Researcher: How does a small helical binder cover a largely hydrophobic surface while accommodating the charged residues around its rim? That is the problem at this site on a cyclic nucleotide-binding domain-containing protein from unclassified Elusimicrobiota.

The target sequence, possibly a single domain, is: MKLFSLLHRLYDEEILCKLTFLKGISLFDGIKKRHLIHVLESLQERTYLKGETIFTQGDIGRALFIVFSGKIALARVDQATQKSEVIAEVNQGEFFGEMALLEEMPRTATAYALEDTKVFMLFKIKLESLLFARPTIGVNIAAQLAKILSARLRAMIEKPAETR

The starting minibinder, of 79 residues, is: SSKIERNLEILIRLLDKRIQILKDDGDDEAGIEELRAYKREAEDFKRDFRDDGDDDDETERRIFRLIFKALRKVLRLLQ

Predicted complex (target, then binder):
């Protein structure tokens, strides 16, 4: 077997693994697997060690994060007590920070790795470039963001106004 | 295609939910009317797309821009 042929085959297998992973992510629901290569090309990979901070509450959010492996904690500092509280954990196959895709705004929580974690990052500017070039992908992602906002609005309707 | 129509239906349902919340909270008439304008535009796209099935890139970019503008407005109203 030629060295270049082996390297090409290993590269193809890694890409197929990542495409299979992305196919299971709800944000990309409705995008055919053969088109997910364009999403993958728009993603940046990064590894965080256990305890490492991904972003801090109050930072301007410019990217969404998808957990490929590991686990992330989201924590919020109560401004009155200055105490930090874990408000959510983000597991493999889940994502967080998605509202930064719509609007650059302050992060409402600090994100840090609970264990060694690998993420895919989708920057808002990369998403915009992808959506311009491939508008069908763009409409599908926007529809999934609409579902997320709709679920948040439903939760507000079912709760007393003072808890919003 | 049915995919585009489904995505526009998702947006319309979101807009209706947000309009309902604004009405229940003692209303923001300007915000409600802006959301209704987005809803009308989405219904127009849904009708026109169903008639012809026009999937050209320019039409899909217009639909994308509508959805993103509406989502940003909904998000800003949540703040």

Modeller: The binder lays its first and third helices against the target, mainly along Pro135 to Ile157 and around Leu102. All the structures and outcomes here are computational predictions, judged at the interface, and none is a measurement. Each trial mutates the binder and is compared with the parent sequence, meaning the best design so far.

Researcher: In the third helix, Arg76 forms a salt bridge with target Glu103. What does arginine 76 to histidine do?

Modeller: Predicted binding is essentially unchanged, so the parent sequence stays. His76 finds no steady partner, and binder Phe68 loses contact with target Leu131. The salt bridge appears to contribute little.

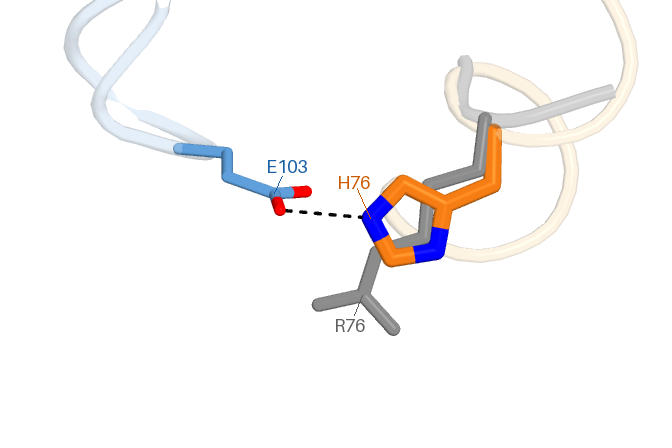
Arginine 76 to histidine beside target Glu103, with the old side chain gray, the new one orange and target residues blue. Throughout, dashed lines are the polar contacts of just the one model drawn; the text follows the consensus of the predictions, so the two can differ.

Researcher: What about lysine 17 to glycine with arginine 72 to serine? Lys17 sits near target Arg154. Arg72 touches target Leu102, hydrogen bonds to its backbone, and pairs with Glu128 close to Lys124.

Modeller: The pair is predicted to bind worse and is dropped. The binder cannot be placed reliably, so its new contacts are unknown. Glycine may weaken the first helix, and serine may be too short to replace arginine's interactions, but neither effect is isolated.

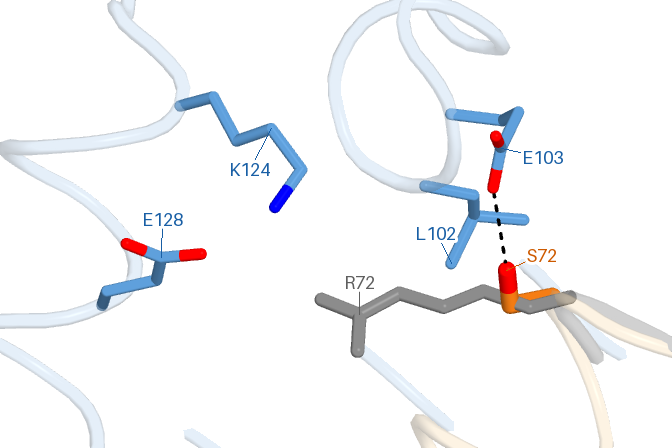
Arginine 72 to serine, with target Leu102, Glu103, Lys124 and Glu128.

Researcher: And lysine 17 to leucine alone, at that same position near target Arg154?

Modeller: This is predicted to bind far better and becomes the parent sequence. Leu17 rests against target Ser150 and Leu153. Binder Leu14 gives up its contact with Leu153, while binder Phe64 gains one with target Ala142. Leucine probably helps by removing repulsion between positive charges while supplying a nonpolar side chain that suits a helix.

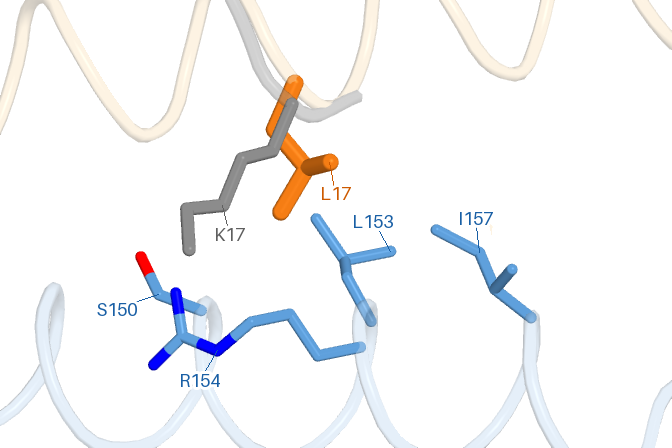
Lysine 17 to leucine, with target Ser150, Leu153, Arg154 and Ile157.

Researcher: Near the end of the third helix, Leu78 touches target Leu153 and Met156. How does leucine 78 to methionine fare?

Modeller: Predicted binding is improved, and the mutation is carried forward. Met78 keeps Leu153 but loses Met156, and binder Val74 now meets target Leu149. The flexible, unbranched side chain may let this end of the helix settle more comfortably.

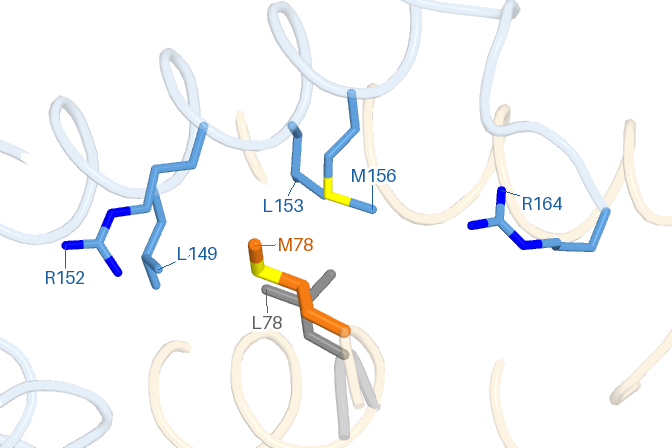
Leucine 78 to methionine, with target Leu149, Arg152, Leu153, Met156 and Arg164.

Researcher: Take leucine 17 to valine with glutamine 79 to tryptophan. Leu17 now rests on target Leu153, and the terminal Gln79 only grazes target Met105.

Modeller: The calculation strongly disfavors the pair, so neither is kept. Val17 touches target Leu153 and Arg154, and Trp79 lies against Met105. However, binder Asn7 loses a hydrogen bond to target Asn140, and binder Val74 leaves target Leu149. Valine's poorer fit in a helix or tryptophan's bulk could be shifting the binder.

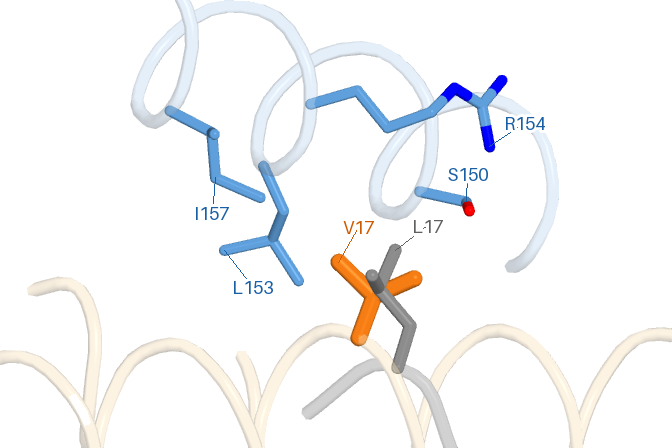
Leucine 17 to valine, with target Ser150, Leu153, Arg154 and Ile157.

Researcher: Suppose leucine 17 to phenylalanine, again at target Leu153, comes with arginine 61 to methionine. In the third helix, Arg61 touches target Phe132 and Pro135 and hydrogen bonds to the Phe132 backbone.

Modeller: Predicted binding is greatly reduced, and the parent sequence stands. Phe17 reaches target Leu153 and Arg154. Met61 keeps arginine's neighbors without the hydrogen bond, and binder Val74 loses target Leu149. The cost could come from the larger ring, the missing bond or both.

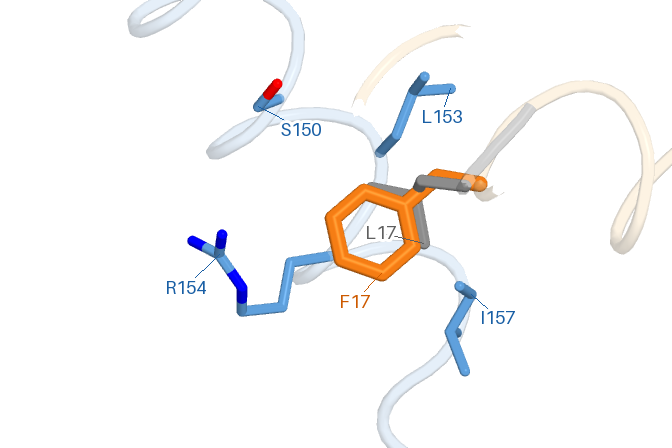
Leucine 17 to phenylalanine, with target Ser150, Leu153, Arg154 and Ile157.

Researcher: Leu71, in the third helix, sits among target Leu102, Ala142, Leu145, Ala146 and Leu149. What happens with leucine 71 to methionine?

Modeller: It is predicted to bind worse, so leucine stays. Met71 touches the same residues, and the contacts therefore do not explain the loss. Leucine's branched shape may simply fit this pocket more closely.

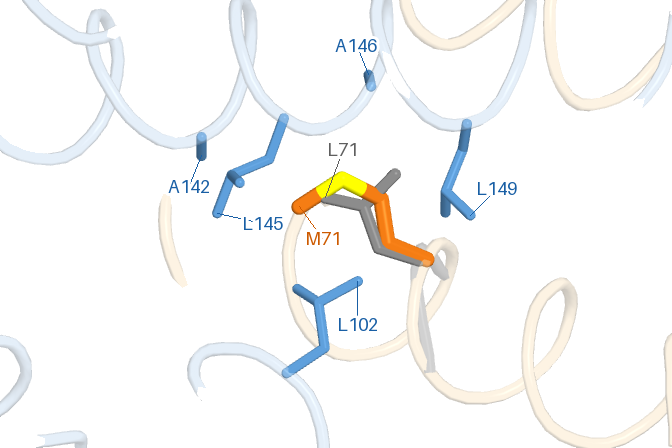
Leucine 71 to methionine, with target Leu102, Ala142, Leu145, Ala146 and Leu149.

Researcher: On the same helix, consider phenylalanine 64 to alanine with isoleucine 67 to methionine. Phe64 contacts target Leu131, Gly138 and Ala142, while Ile67 contacts Ala142.

Modeller: The pair is favored by the calculation, and both enter the parent sequence. Ala64 retains only Gly138, while Met67 spreads across target Val139, Ala142 and Ala143. Binder Ile10 and Leu17 pick up target Ala143 and Ser150, respectively, although binder Arg72 loses its hydrogen bond to target Leu102. Removing the ring may make room for methionine to cover the target helix, but neither mutation can be credited alone.

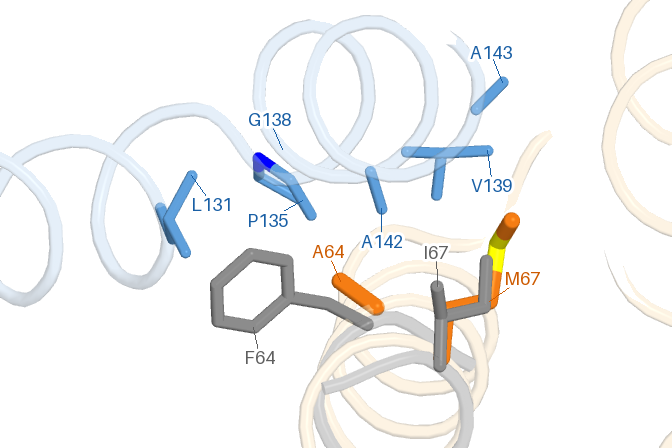
Phenylalanine 64 to alanine and isoleucine 67 to methionine, with target Leu131, Gly138, Val139, Ala142 and Ala143.

Researcher: Early in the third helix, Glu60 touches target Pro135 and Thr136 and hydrogen bonds to the threonine. What follows from glutamate 60 to alanine?

Modeller: The design is predicted to bind about as well as before, and glutamate stays. Ala60 keeps only Pro135. The hydrogen bond probably offers little net benefit, as is common where water can satisfy the same groups.

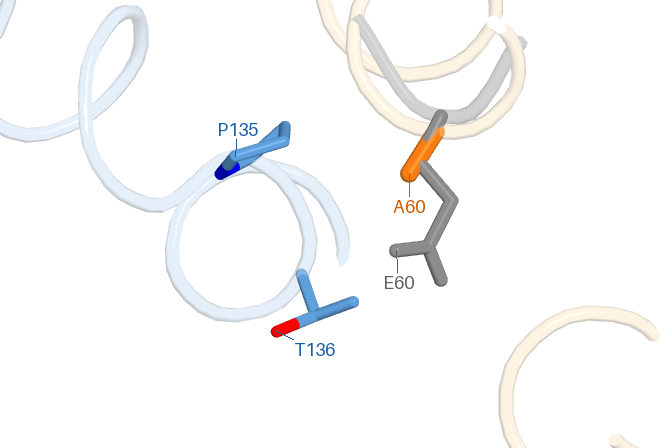
Glutamate 60 to alanine, with target Pro135 and Thr136.

Researcher: At the start of the first helix, Lys3 just brushes target Gly30. What about lysine 3 to glutamine?

Modeller: The calculation has no clear preference, so the parent sequence is retained. Gln3 hydrogen bonds to target Asn140, but that may only repay the cost of taking both amides away from water.

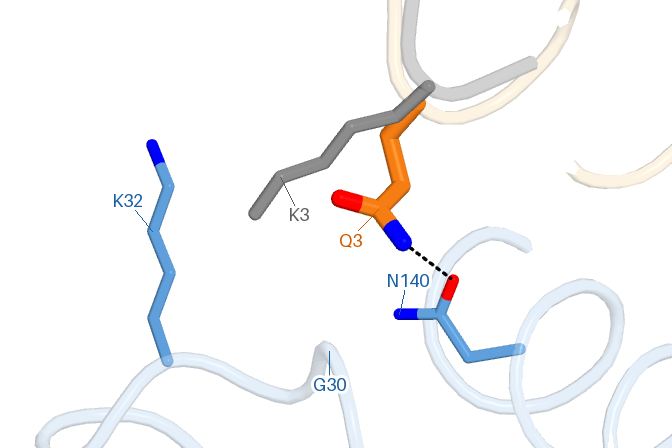
Lysine 3 to glutamine, with target Gly30, Lys32 and Asn140.

Researcher: Further along, Ile10 lies against target Ala143 and Lys147. How does isoleucine 10 to leucine compare?

Modeller: Predicted binding is about the same, and isoleucine remains. Leu10 meets the same residues, suggesting that this spot is indifferent to where the side chain branches.

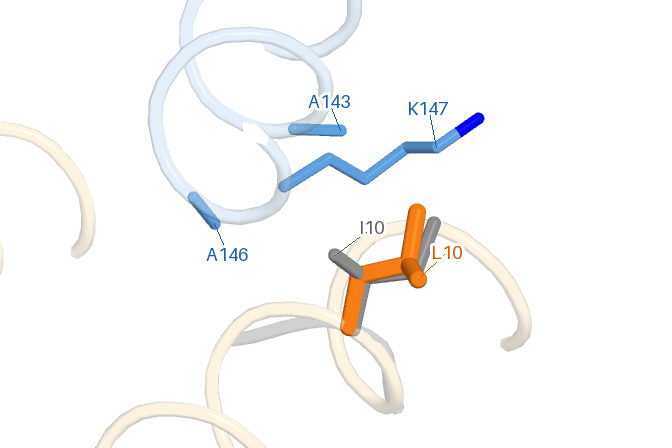
Isoleucine 10 to leucine, with target Ala143, Ala146 and Lys147.

Researcher: What does leucine 71 to phenylalanine do in the pocket lined by target Leu102, Ala142, Leu145, Ala146 and Leu149?

Modeller: It is predicted to bind far worse and is discarded. Phe71 keeps those neighbors, but binder Ile4 loses target Val139, and binder Asn7 loses both target Ala143 and its hydrogen bond to Asn140. The ring may wedge the first helix away. Taken with the methionine result, this suggests that the pocket selects for shape as well as hydrophobicity.

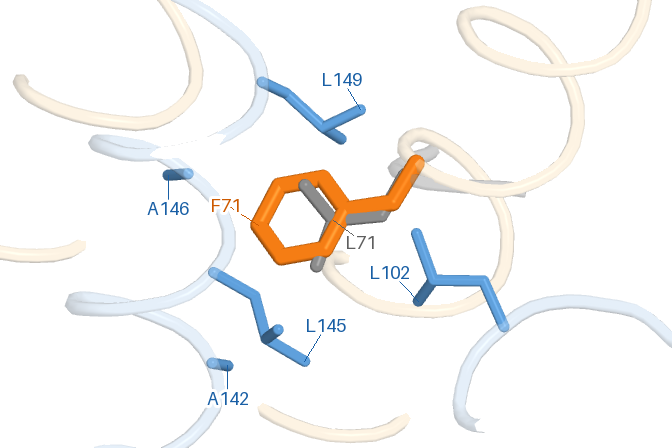
Leucine 71 to phenylalanine, with target Leu102, Ala142, Leu145, Ala146 and Leu149.

Researcher: Flanking that position, take phenylalanine 68 to methionine with leucine 75 to phenylalanine. Phe68 touches target Leu102, Leu127, Leu131, Ala142 and Leu145, and Leu75 touches target Met99, Leu102 and Met105.

Modeller: Together they leave predicted binding roughly unchanged and are not adopted. Met68 loses Leu102 and Leu127, while Phe75 adds target Glu103 and Leu149. Binder Arg72 regains its hydrogen bond to the Leu102 backbone but approaches the target's positive Lys124. Gains and losses may cancel.

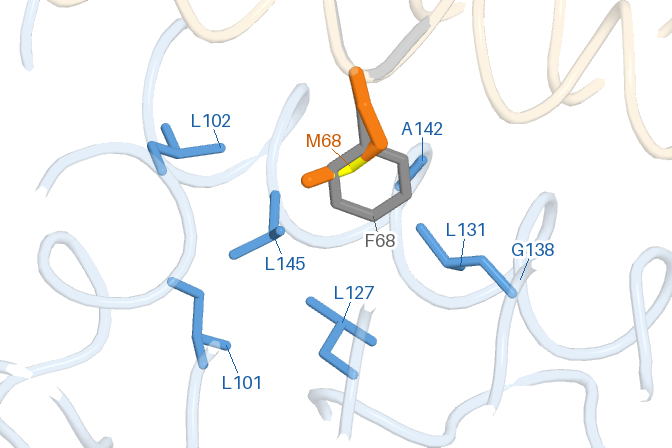
Phenylalanine 68 to methionine, with target Leu102, Leu127, Leu131, Ala142 and Leu145.

Researcher: Asp57, near the start of the third helix, touches target Pro135. What comes of aspartate 57 to tryptophan?

Modeller: There is no appreciable change in predicted binding, so aspartate stays. Trp57 still touches only Pro135, and much of its ring probably remains in solvent.

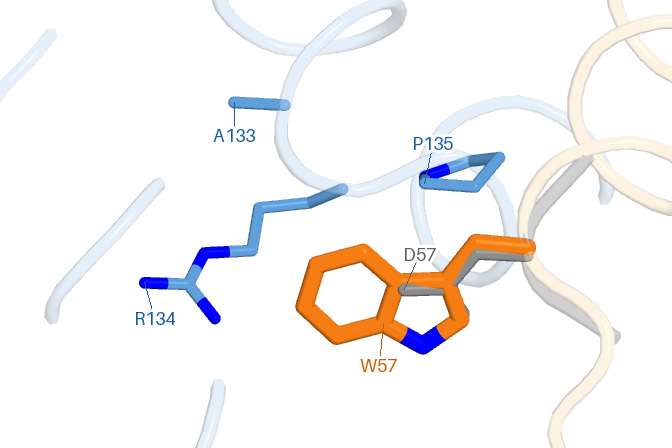
Aspartate 57 to tryptophan, with target Ala133, Arg134 and Pro135.

Researcher: And isoleucine 21 to threonine with glutamate 60 to valine? Ile21, in the first helix, contacts target Leu153 and Ile157, while Glu60 contacts target Pro135 and Thr136.

Modeller: The pair is neither favored nor disfavored by the calculation, and the parent sequence holds. Thr21 keeps only Ile157, Val60 keeps only Pro135, and binder Phe68 gains target Gly138. The lost contacts may be too peripheral to matter much.

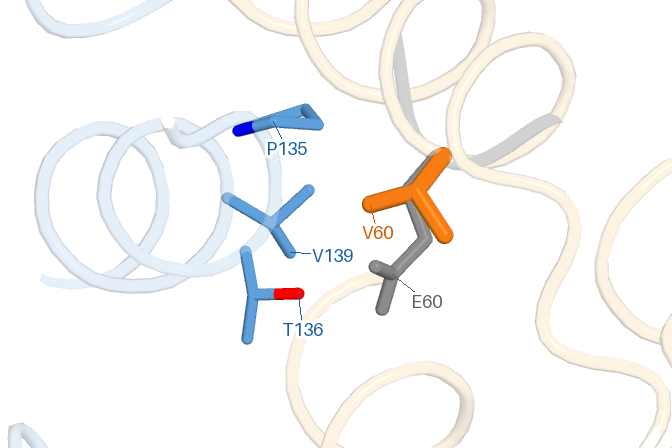
Glutamate 60 to valine, with target Pro135, Thr136 and Val139.

Researcher: In the first helix, Ile10 meets target Ala143 and Lys147, and Arg18 leans on target Leu153. What of isoleucine 10 to threonine with arginine 18 to alanine?

Modeller: Predicted binding stays about level, and neither is carried forward. Thr10 retains Lys147, while Ala18 hardly reaches Leu153. Neither position seems to need a large side chain.

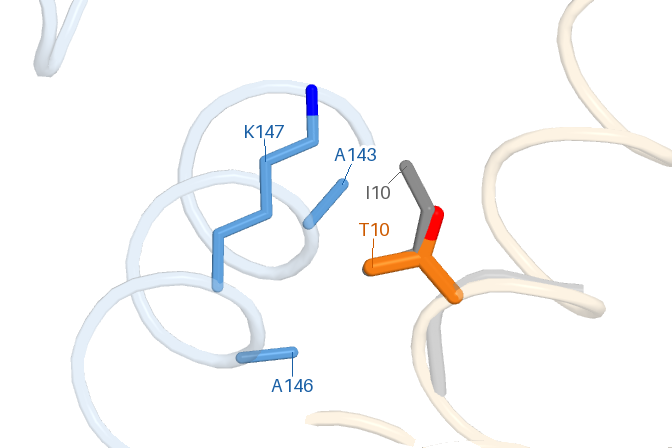
Isoleucine 10 to threonine, with target Ala143, Ala146 and Lys147.

Researcher: Suppose asparagine 7 to serine accompanies glutamate 60 to valine. Asn7 touches target Val139 and Ala143 and hydrogen bonds to Asn140. Glu60 sits against target Pro135 and bonds to Thr136.

Modeller: This design is predicted to bind much like the parent sequence, which stays. Ser7 only skims asparagine's partners, and Val60 touches just Pro135. Both hydrogen bonds look dispensable, so the loss of the Asn7 bond in earlier trials may have been a symptom of a shifted binder.

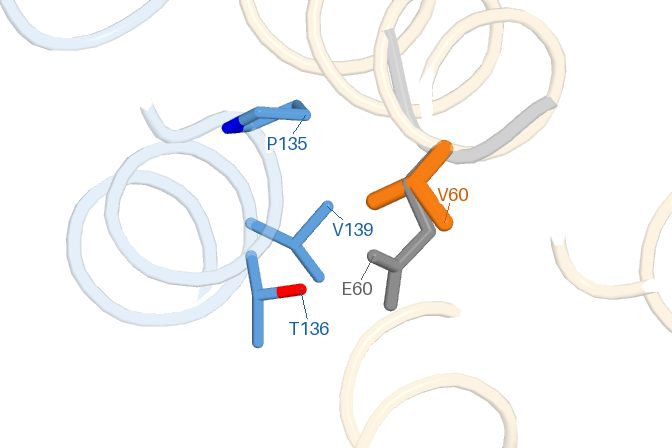
Glutamate 60 to valine, shown beside target Pro135, Thr136 and Val139.

Researcher: How about isoleucine 21 to threonine with glutamate 60 to isoleucine? The old residues again touch target Leu153 and Ile157, and target Pro135 and Thr136, respectively.

Modeller: Predicted binding is effectively unchanged, so neither is kept. Thr21 contacts Ile157 and Ile60 contacts Pro135. Alanine, valine and isoleucine all appear tolerated at position 60, which suggests that it demands no particular charge or size.

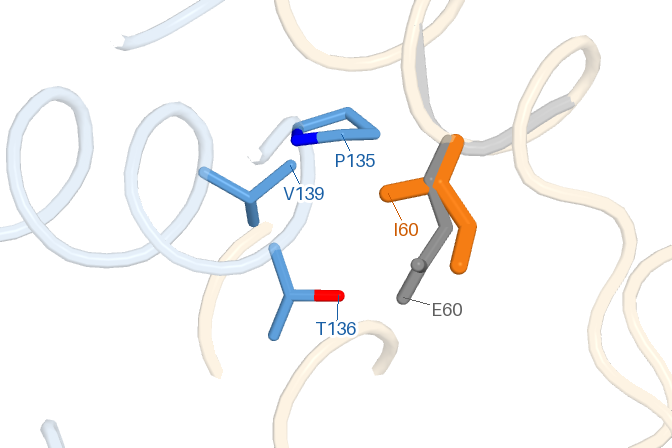
Glutamate 60 to isoleucine, with target Pro135, Thr136 and Val139.

Researcher: Which design is best overall?

Modeller: It combines lysine 17 to leucine, phenylalanine 64 to alanine, isoleucine 67 to methionine and leucine 78 to methionine. It is predicted to bind far better than the starting design, and its interface is modelled with confidence.

Its sequence is: SSKIERNLEILIRLLDLRIQILKDDGDDEAGIEELRAYKREAEDFKRDFRDDGDDDDETERRIARLMFKALRKVLRLMQ

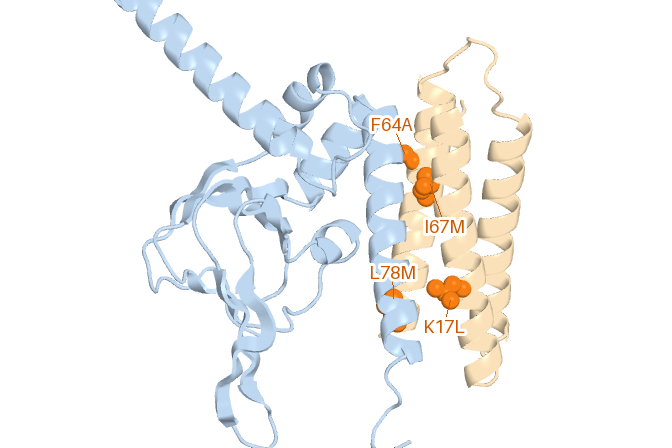
The whole final complex, with the target pale blue, the binder pale orange and side chains that differ from the start as orange spheres.

Researcher: What does this target want from a binder?

Modeller: The predictions favor a closely fitted nonpolar face. At its center, binder Leu71 fills the pocket between target Leu102 and the helix bearing Ala142 to Leu149, flanked by large hydrophobic side chains at binder positions 68 and 75. They also favor leucine at binder position 17 and methionine at 78, both against target Leu153, and a small Ala64 paired with Met67 over target Gly138 to Ala143.

They disfavor lysine at binder position 17, beside target Arg154, and methionine or especially phenylalanine at 71. Glycine, valine and phenylalanine at 17 are suspect, as is replacing binder Arg61 or Arg72 or placing tryptophan at 79, though each appears only alongside another mutation. Binder positions 3, 7, 10, 18, 21, 57, 60 and 76 tolerate the substitutions tried. Overall, the predictions favor matching the shape of the hydrophobic surface over adding hydrogen bonds or bulk at its rim.